Scientist: The target is the sulfur carrier protein ThiS from Micrococcales.

Target sequence: MTDREHPPTIVLNGEHHELPGATSALDLIADVTGRELQTDGTPADGGRLGIALAVDGEVIRRGAWSGFALADGHTVDIVTAVQGG

Starting antibody Fv, with heavy (HC) and light (LC) chains each numbered sequentially: VH: EVQLVQSGAEVKKPGASVKVSCKASGYSSYFLNMHWVRQAPGQGLEWIGYIYPQTGSTTYRRKFQGRVTMTADTSTSTVYMELSSLRSEDTAVYYCARSNLLIFFFQYWGQGTLVTVSS VL: DVQVTQSPSSLSASVGDRVTITCRSSQSIDDLFLDYYLSWYLHKPGKAPQLLIYETSIRASGVPDRFSGSGSGTDFTLTISSLQPEDFATYYCQQNYNGIVTFGQGTKVEIK

The predicted pose of the binder on its target:
């Protein structure tokens, strides 16, 4: 059962967002950053991607993003890399 | 192919309002913001704000707070910017531009809408 | 809000010259590690701005490789390695921080 009743919805950085159907963590990161990503989570352009991802409070390793399916009701936190003060 | 098509030029008197539209085609509407940027004659680019069409959430530059309203009609993939209490200083070309949700760079721009405010 | 200031405000150069434009932010980006928040645009009268560089150093699709971007912290640079006649234009840097976008005041590049 896909989007017959409503699309899946996550809470991303404190706000509700609809997903475009079946969406992996990798798909989400690519969409919200505009970066083309390889299946291991590294940018295709060879540059840096200073992002950490947590789902329901649990950090998801970059190498596991492609295999992590997002679901209705997930709380997703995307954090950019920050230097400490 | 992403296209942003804006409504046509407007001539307004001081104190009036103007509503400019921006219709998007050729893309999914998920995780995308629509921004408005203007350029007055002889001036640089000035960012006005953005709307996230999926939720209707808006952020406006402080200078425009209280005079600008952005809305979205997702059924027609169209975003609107309304600027009220117009002054001659609001004469400018107004552009819509699209960004991703978290990192704002503008690869796609509308063609621009000239708004002229004159008595 | 983080402001960005470009230098120089204008310059004149010959075809084939190397041109360097700098953009300095009012707040150190070292505290945020936000290299991907800085972009560069080319703008000609009567046309929409054209994205040249995003995320500090990534060339946008279709942009010639004579354009390059670099920088970190508060200091960012756009370089045109060999200026061409079509490169006369006004160039803008652009940042976003906390959902607020600012553009530099612009650098007008005139071809001698």
């Amino acid at each position: 059962m896909t989007d017959r009743e409503h699309p899946p919805t996550i809470v991303l950085n404190g706000e509700h967002h609809e997903l475009p159907g079946a969406t992996s963590a990798l798909d989400l990161i690519a969409d919200v950053t505009g970066r083309e990503l390889q299946t291991d989570g590294t940018p295709a352009d060879g540059g840096r991607l200073g992002i950490a991802l947590a789902v329901d409070g649990e950090v998801i390793r970059r190498g596991a993003w492609s295999g992590f399916a997002l679901a209705d009701g997930h709380t997703v936190d995307i954090v950019t890399a920050v230097q400490g003060g | 192919e992403v296209q942003l098509v804006q409504s046509g030029a407007e001539v307004k008197k001081p104190g009036a309002s103007v509503k400019v539209s921006c219709k998007a085609s050729g893309y999914s509407s998920y995780f995308l913001n629509m921004h408005w940027v203007r350029q007055a004659p002889g001036q640089g680019l000035e960012w006005i704000g953005y709307i996230y069409p999926q939720t209707g959430s808006t952020t406006y530059r402080r200078k425009f707070q209280g005079r600008v309203t952005m809305t979205a009609d997702t059924s027609t993939s169209t975003v609107y910017m309304e600027l009220s209490s117009l002054r001659s200083e609001d004469t400018a070309v107004y552009y819509c531009a699209r960004s991703n949700l978290l990192i704002f760079f503008f690869q796609y721009w509308g063609q621009g809408t000239l708004v002229t405010v004159s008595s | 809000d983080v402001q960005v200031t470009q230098s120089p405000s204008s310059l004149s150069a010959s075809v084939g010259d190397r041109v360097t434009i700098t953009c300095r932010s009012s707040q150190s980006i070292d505290d945020l590690f936000l290299d991907y928040y800085l972009s560069w645009y080319l703008h000609k009268p009567g046309k929409a701005p054209q994205l040249l560089i995003y995320e500090t150093s990534i060339r946008a699709s279709g942009v010639p490789d004579r354009f390059s971007g670099s920088g970190s912290g508060t200091d960012f640079t756009l370089t045109i390695s060999s200026l061409q006649p079509e490169d006369f234009a006004t160039y803008y840097c652009q940042q976003n921080y906390n959902g607020i976008v600012t553009f530099g005041q612009g650098t007008k590049v005139e071809i001698k």

Colleague: The structures and binding effects are all computed rather than measured, so they may be mistaken.

Scientist: Does the LC D35S variant show enhanced predicted affinity over the starting design?

Colleague: No, it is comparable. LC Asp35, in CDR-L1, only grazes target Arg48, and serine makes no lasting contact, so there seems little to lose in this pose. The start remains the running best.

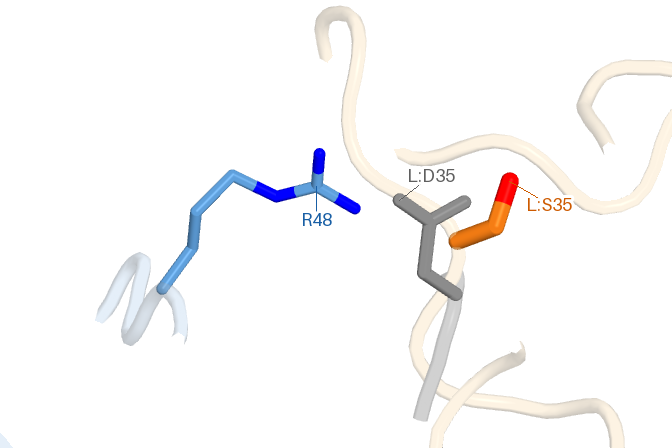
LC D35S near target Arg48, with the old side chain gray, the new one orange and target residues blue. These views use one predicted model apiece and draw its polar contacts as dashes; the discussion ignores those that don't recur across predictions.

Scientist: Is HC F31T predicted to be an improvement over the running best?

Colleague: No, it is a setback. HC Phe31, in CDR-H1, nestles against target His17, Leu19, Leu28 and Val32. With threonine the complex cannot be modelled reliably, so its contacts are unknown. A small polar side chain probably covers this largely hydrophobic patch poorly.

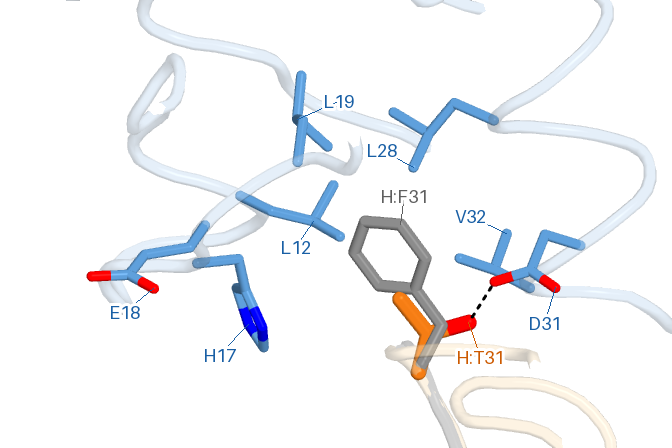
HC F31T with target residues including His17, Leu19, Leu28 and Val32.

Scientist: Compared with the running best, do HC F31S, HC I103M and LC L34Y together improve predicted binding?

Colleague: No, it declines. Beforehand, HC Phe31 covers that patch, HC Ile103 rests against target Thr33, and LC Leu34 skims target Thr80. Afterwards there is no trustworthy pose. Losing the ring would fit the threonine result, but this step cannot separate the replacements.

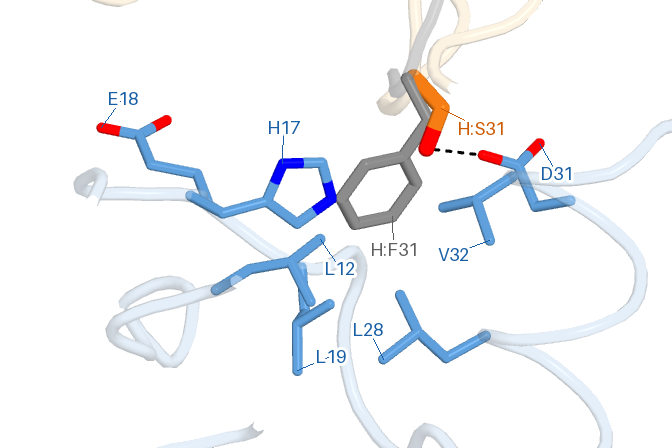
HC F31S with target residues including His17, Leu19, Leu28 and Val32.

Scientist: Is the target expected to be bound less tightly after HC F105R?

Colleague: No, the prediction is far tighter binding, and this becomes the running best. HC Phe105, in CDR-H3, hardly reaches target Thr33 and Gly34, whereas arginine hydrogen-bonds to the backbone of both. Backbone carbonyls likely suit a long hydrogen-bond donor better than a nonpolar ring. The gain comes even though HC Tyr30 and Gln54 lose their packing against target Glu18.

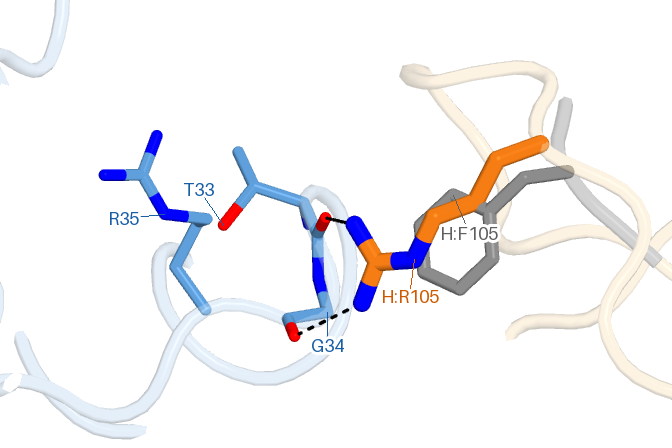
HC F105R beside target Thr33, Gly34 and Arg35.

Scientist: After HC Y30F, HC Y52H and LC I58R, is the binder predicted to attach better?

Colleague: No, far less well. HC Phe30 keeps the tyrosine's contacts with target Pro20 and Asp31 but loses target Leu19. HC His52 touches and hydrogen-bonds to target His17, as tyrosine does. LC Arg58 turns isoleucine's packing against target Asp45 into a salt bridge, but puts positive charge near target Arg35. HC Arg105 also loses its bond to target Thr33. Repulsion may contribute, though no single cause is isolated.

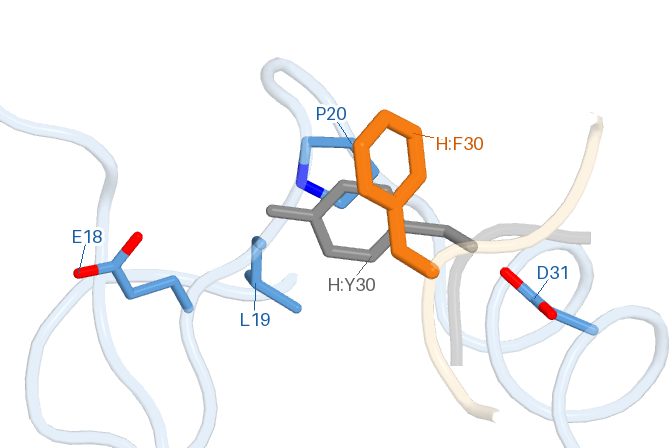
HC Y30F with target Glu18, Leu19, Pro20 and Asp31.

Scientist: Does LC E55Y show enhanced computed affinity over the running best?

Colleague: No, it is diminished. LC Glu55, in CDR-L2, forms a salt bridge with target Arg35. Tyrosine still lies against that arginine and bonds to the backbone of target Thr33, while HC Arg105 loses its own bond there. LC Tyr36 gains bonds to the backbone of target Leu49 and Gly50, but these apparently cannot make up for the missing charge pair.

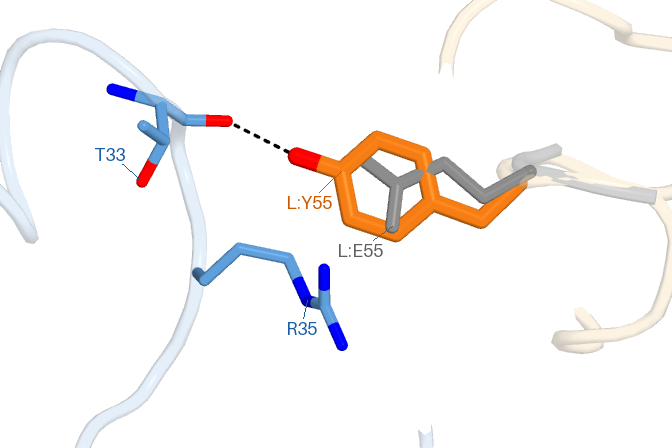
LC E55Y beside target Thr33 and Arg35.

Scientist: Is the combination of HC Q54Y, HC N100V and LC Y37E a predicted improvement?

Colleague: No, it is a large setback. HC Tyr54 keeps the bond to the backbone of target Glu18 and adds packing, and LC position 37 has no stable contact either way. HC Val100 lies against the target but cannot make asparagine's hydrogen bond to the backbone of target Asp31. The pose shifts, HC Tyr30 and Phe31 lose their backbone bonds to that aspartate, and HC Arg105 loses its bond to target Thr33. That disrupted network is a plausible cause, but the blame cannot be assigned to one replacement.

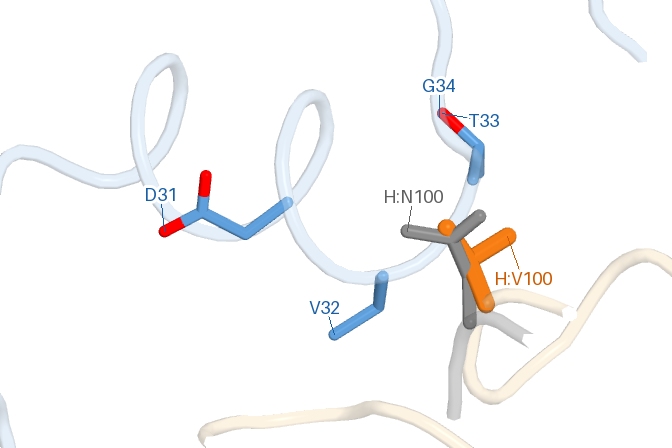
HC N100V with target Asp31, Val32, Thr33 and Gly34.

Scientist: On the running best, which now carries HC Arg105, does LC D35S improve predicted binding?

Colleague: Yes, it improves, and the replacement is carried forward. In this background LC Asp35 has a salt bridge with target Arg35, touches target Arg48 and Leu49, and bonds to the latter's backbone. Serine keeps none of this, so the contacts do not explain the gain. The same replacement is neutral in the starting design, which suggests that its effect depends on its surroundings.

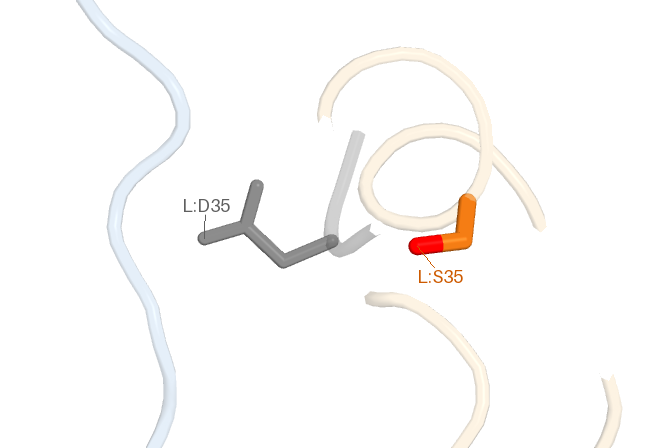
LC D35S with the old binder laid onto the new pose and no target residue near enough to draw.

Scientist: Is the target expected to be bound less tightly after HC P53Q?

Colleague: No, about equally tightly. Neither proline nor glutamine at this CDR-H2 position keeps in contact with the target. Neighbouring HC Gln54 gains packing against target Glu18 without evident benefit, and the running best stands.

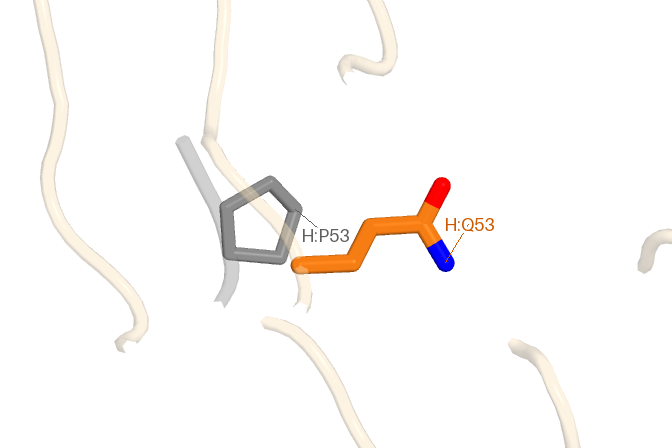
HC P53Q, with no target residue close enough to show.

Scientist: After HC Q54H, is the binder predicted to attach better?

Colleague: No, about as before, so glutamine stays. HC Gln54 hydrogen-bonds to the backbone of target Glu18, and histidine finds no regular partner. That bond seems to be worth little, perhaps because water can take its place.

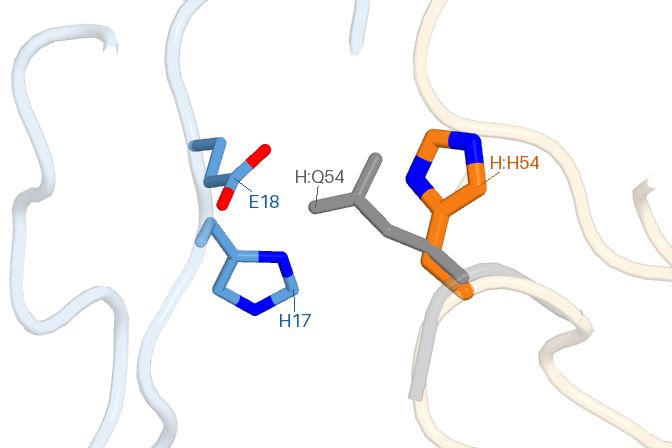
HC Q54H near target His17 and Glu18.

Scientist: Does LC Y36F show enhanced modelled affinity?

Colleague: No, it is comparable and is not kept. LC Tyr36 lies along target Arg48, Leu49 and Gly50 and bonds to the arginine's backbone. Phenylalanine, lacking the hydroxyl, retains only the glycine contact. The hold of this CDR-L1 residue on the target loop therefore looks secondary.

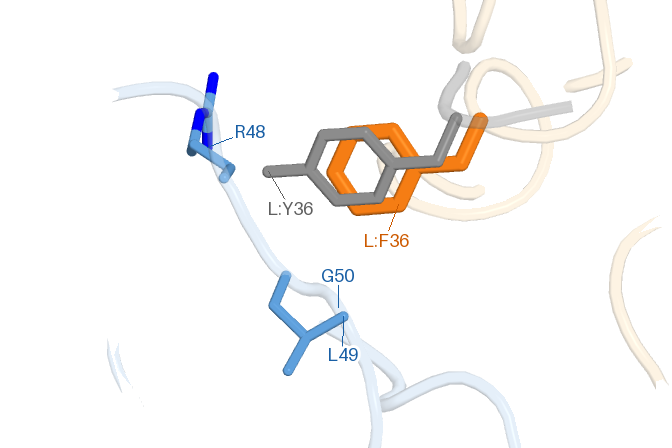
LC Y36F beside target Arg48, Leu49 and Gly50.

Scientist: Is LC F33Y a predicted improvement over the running best?

Colleague: No, it is on par, so phenylalanine stays. LC Phe33 leans on target Gly50, while tyrosine just brushes target Thr80 and Ala81. The added hydroxyl gains no hydrogen bond to the target, which may be why it brings nothing.

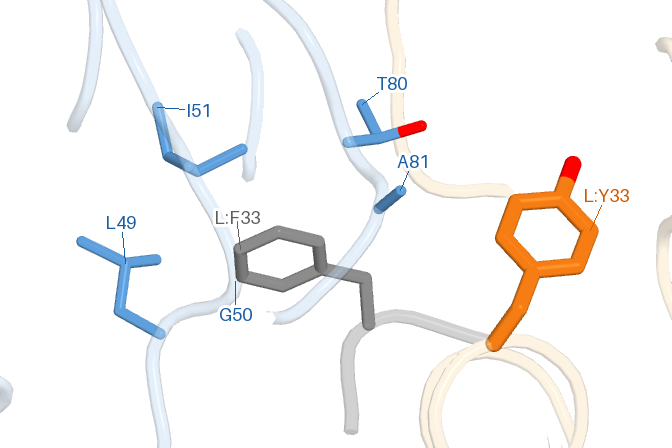
LC F33Y with target residues including Gly50, Thr80 and Ala81.

Scientist: Compared with the running best, does HC N100Q improve predicted binding?

Colleague: No, it declines sharply. Both side chains at this CDR-H3 position sit against target Val32, Thr33 and Gly34, but only asparagine hydrogen-bonds to the backbone of target Asp31. Glutamine carries the same amide one methylene further out, probably too far for that geometry. Valine also loses this bond in the earlier combination, so both length and polarity appear to matter.

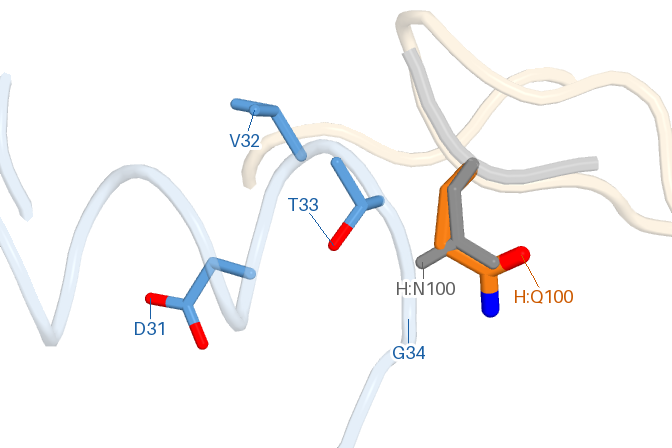
HC N100Q with target Asp31, Val32, Thr33 and Gly34.

Scientist: Is the target expected to be bound less tightly after LC Y97R?

Colleague: No, about as tightly, and the running best is unchanged. LC Tyr97, in CDR-L3, touches target Gln83, near the end of the target chain, and arginine makes no persistent contact. That interaction appears dispensable.

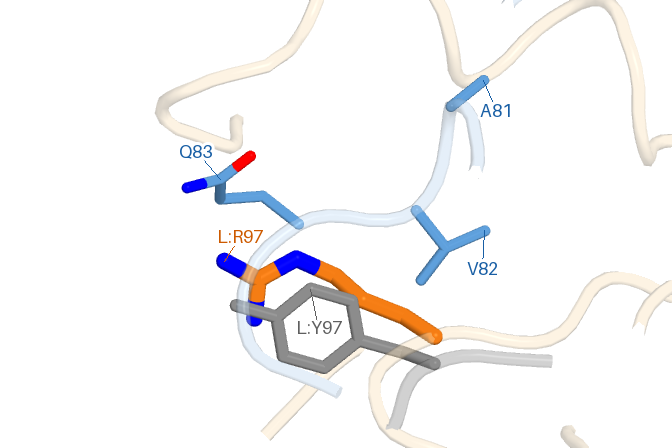
LC Y97R near target Ala81, Val82 and Gln83.

Scientist: After HC F31Y, HC Y52E and HC P53Q, is the binder predicted to attach better?

Colleague: Yes, better, and all three enter the running best. HC Tyr31 keeps a ring against target His17 and Leu28 and adds a hydrogen bond to the backbone of target Glu18, while giving up packing against target Pro20, Asp31 and Val32. HC Glu52 preserves the contact and hydrogen bond with target His17, despite sitting near the like charge of target Glu15. HC Gln53 still has no settled contact.

Nearby, HC Gln54 and Thr55 close in on target His17, and HC Ser29 bonds to the backbone of target Asp31. HC P53Q is neutral alone, which hints at the other replacements, but the credit belongs to the set.

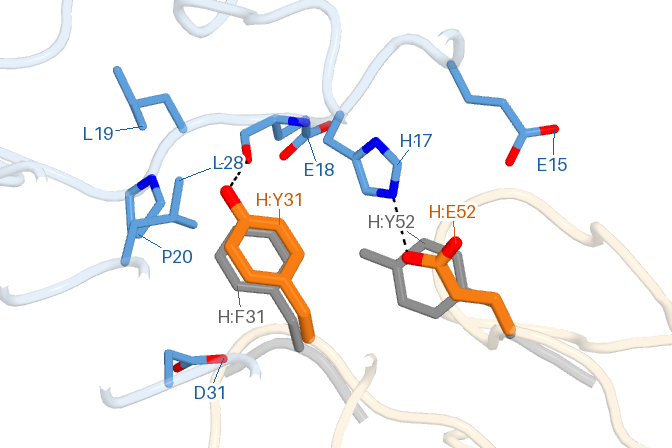
HC F31Y and HC Y52E with target residues including Glu15, His17, Glu18 and Leu28.

Scientist: Does HC I103F show enhanced computed affinity over the running best?

Colleague: No, it is comparable, so isoleucine stays. Both residues meet target Thr33, and phenylalanine also reaches target Leu49. This CDR-H3 position seems to have room for a larger hydrophobic group without rewarding it.

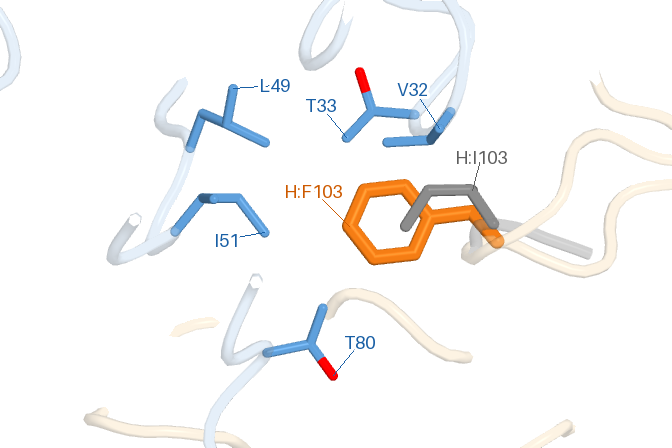
HC I103F with target residues including Thr33 and Leu49.

Scientist: Is HC Y30L a predicted improvement over the running best?

Colleague: No, it is a large setback. Leucine still touches target Pro20, but the hydrogen bonds that tie HC positions 29, 30 and 31 to target Asp31 disappear. The tyrosine may help hold CDR-H1 in the shape those bonds need. Phenylalanine here appears only in a combination that also fares much worse, so it is unclear whether a ring alone would suffice.

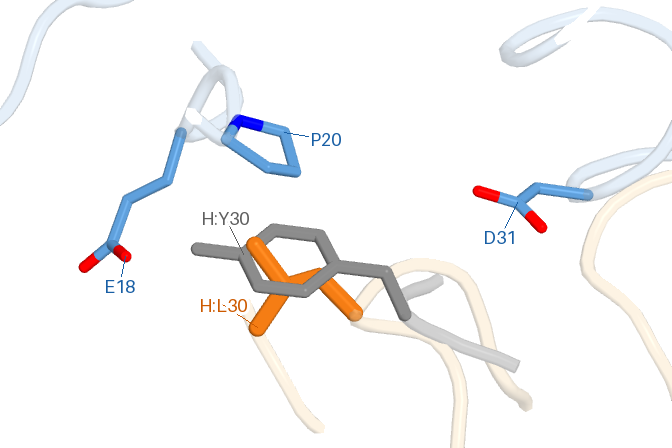
HC Y30L with target Glu18, Pro20 and Asp31.

Scientist: Which design ranks best overall?

Colleague: The one carrying HC F31Y, Y52E, P53Q and F105R together with LC D35S. It is predicted to bind far better than the start, and its interface is modelled with confidence.

Its sequence is: VH: EVQLVQSGAEVKKPGASVKVSCKASGYSSYYLNMHWVRQAPGQGLEWIGYIEQQTGSTTYRRKFQGRVTMTADTSTSTVYMELSSLRSEDTAVYYCARSNLLIFRFQYWGQGTLVTVSS VL: DVQVTQSPSSLSASVGDRVTITCRSSQSIDDLFLSYYLSWYLHKPGKAPQLLIYETSIRASGVPDRFSGSGSGTDFTLTISSLQPEDFATYYCQQNYNGIVTFGQGTKVEIK

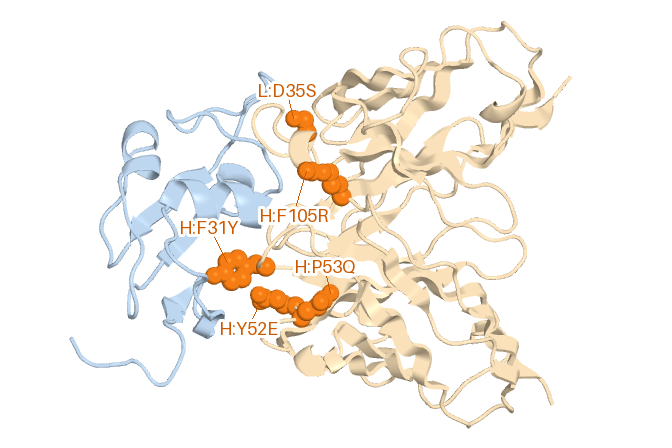
The whole final complex, with the target pale blue, the binder pale orange and side chains that differ from the start as orange spheres.

Scientist: What does this target want from a binder?

Colleague: The predictions favor well-placed hydrogen bonds to the target backbone from Asp31 to Gly34. That means a short amide at HC Asn100 and a long donor at HC Arg105, while HC Leu101 and Leu102 pair their backbones with target Val32 and cover hydrophobic surface around it. In CDR-H1 they favor tyrosine at HC 30 and an aromatic ring at HC 31, against target His17 and Leu28. The best design pairs HC Tyr31 with HC Glu52, which keeps a hydrogen bond to that histidine. On the light chain, they favor an acid at LC 55 facing target Arg35 and, once HC Arg105 is present, serine over aspartate at LC 35.

They argue against small polar residues at HC 31, leucine at HC 30, a longer amide at HC 100 and giving up the LC Glu55 salt bridge. The single replacements at HC 53, 54 and 103 and LC 33, 36 and 97 change little, so an extra contact at those positions is weak grounds for expecting tighter binding.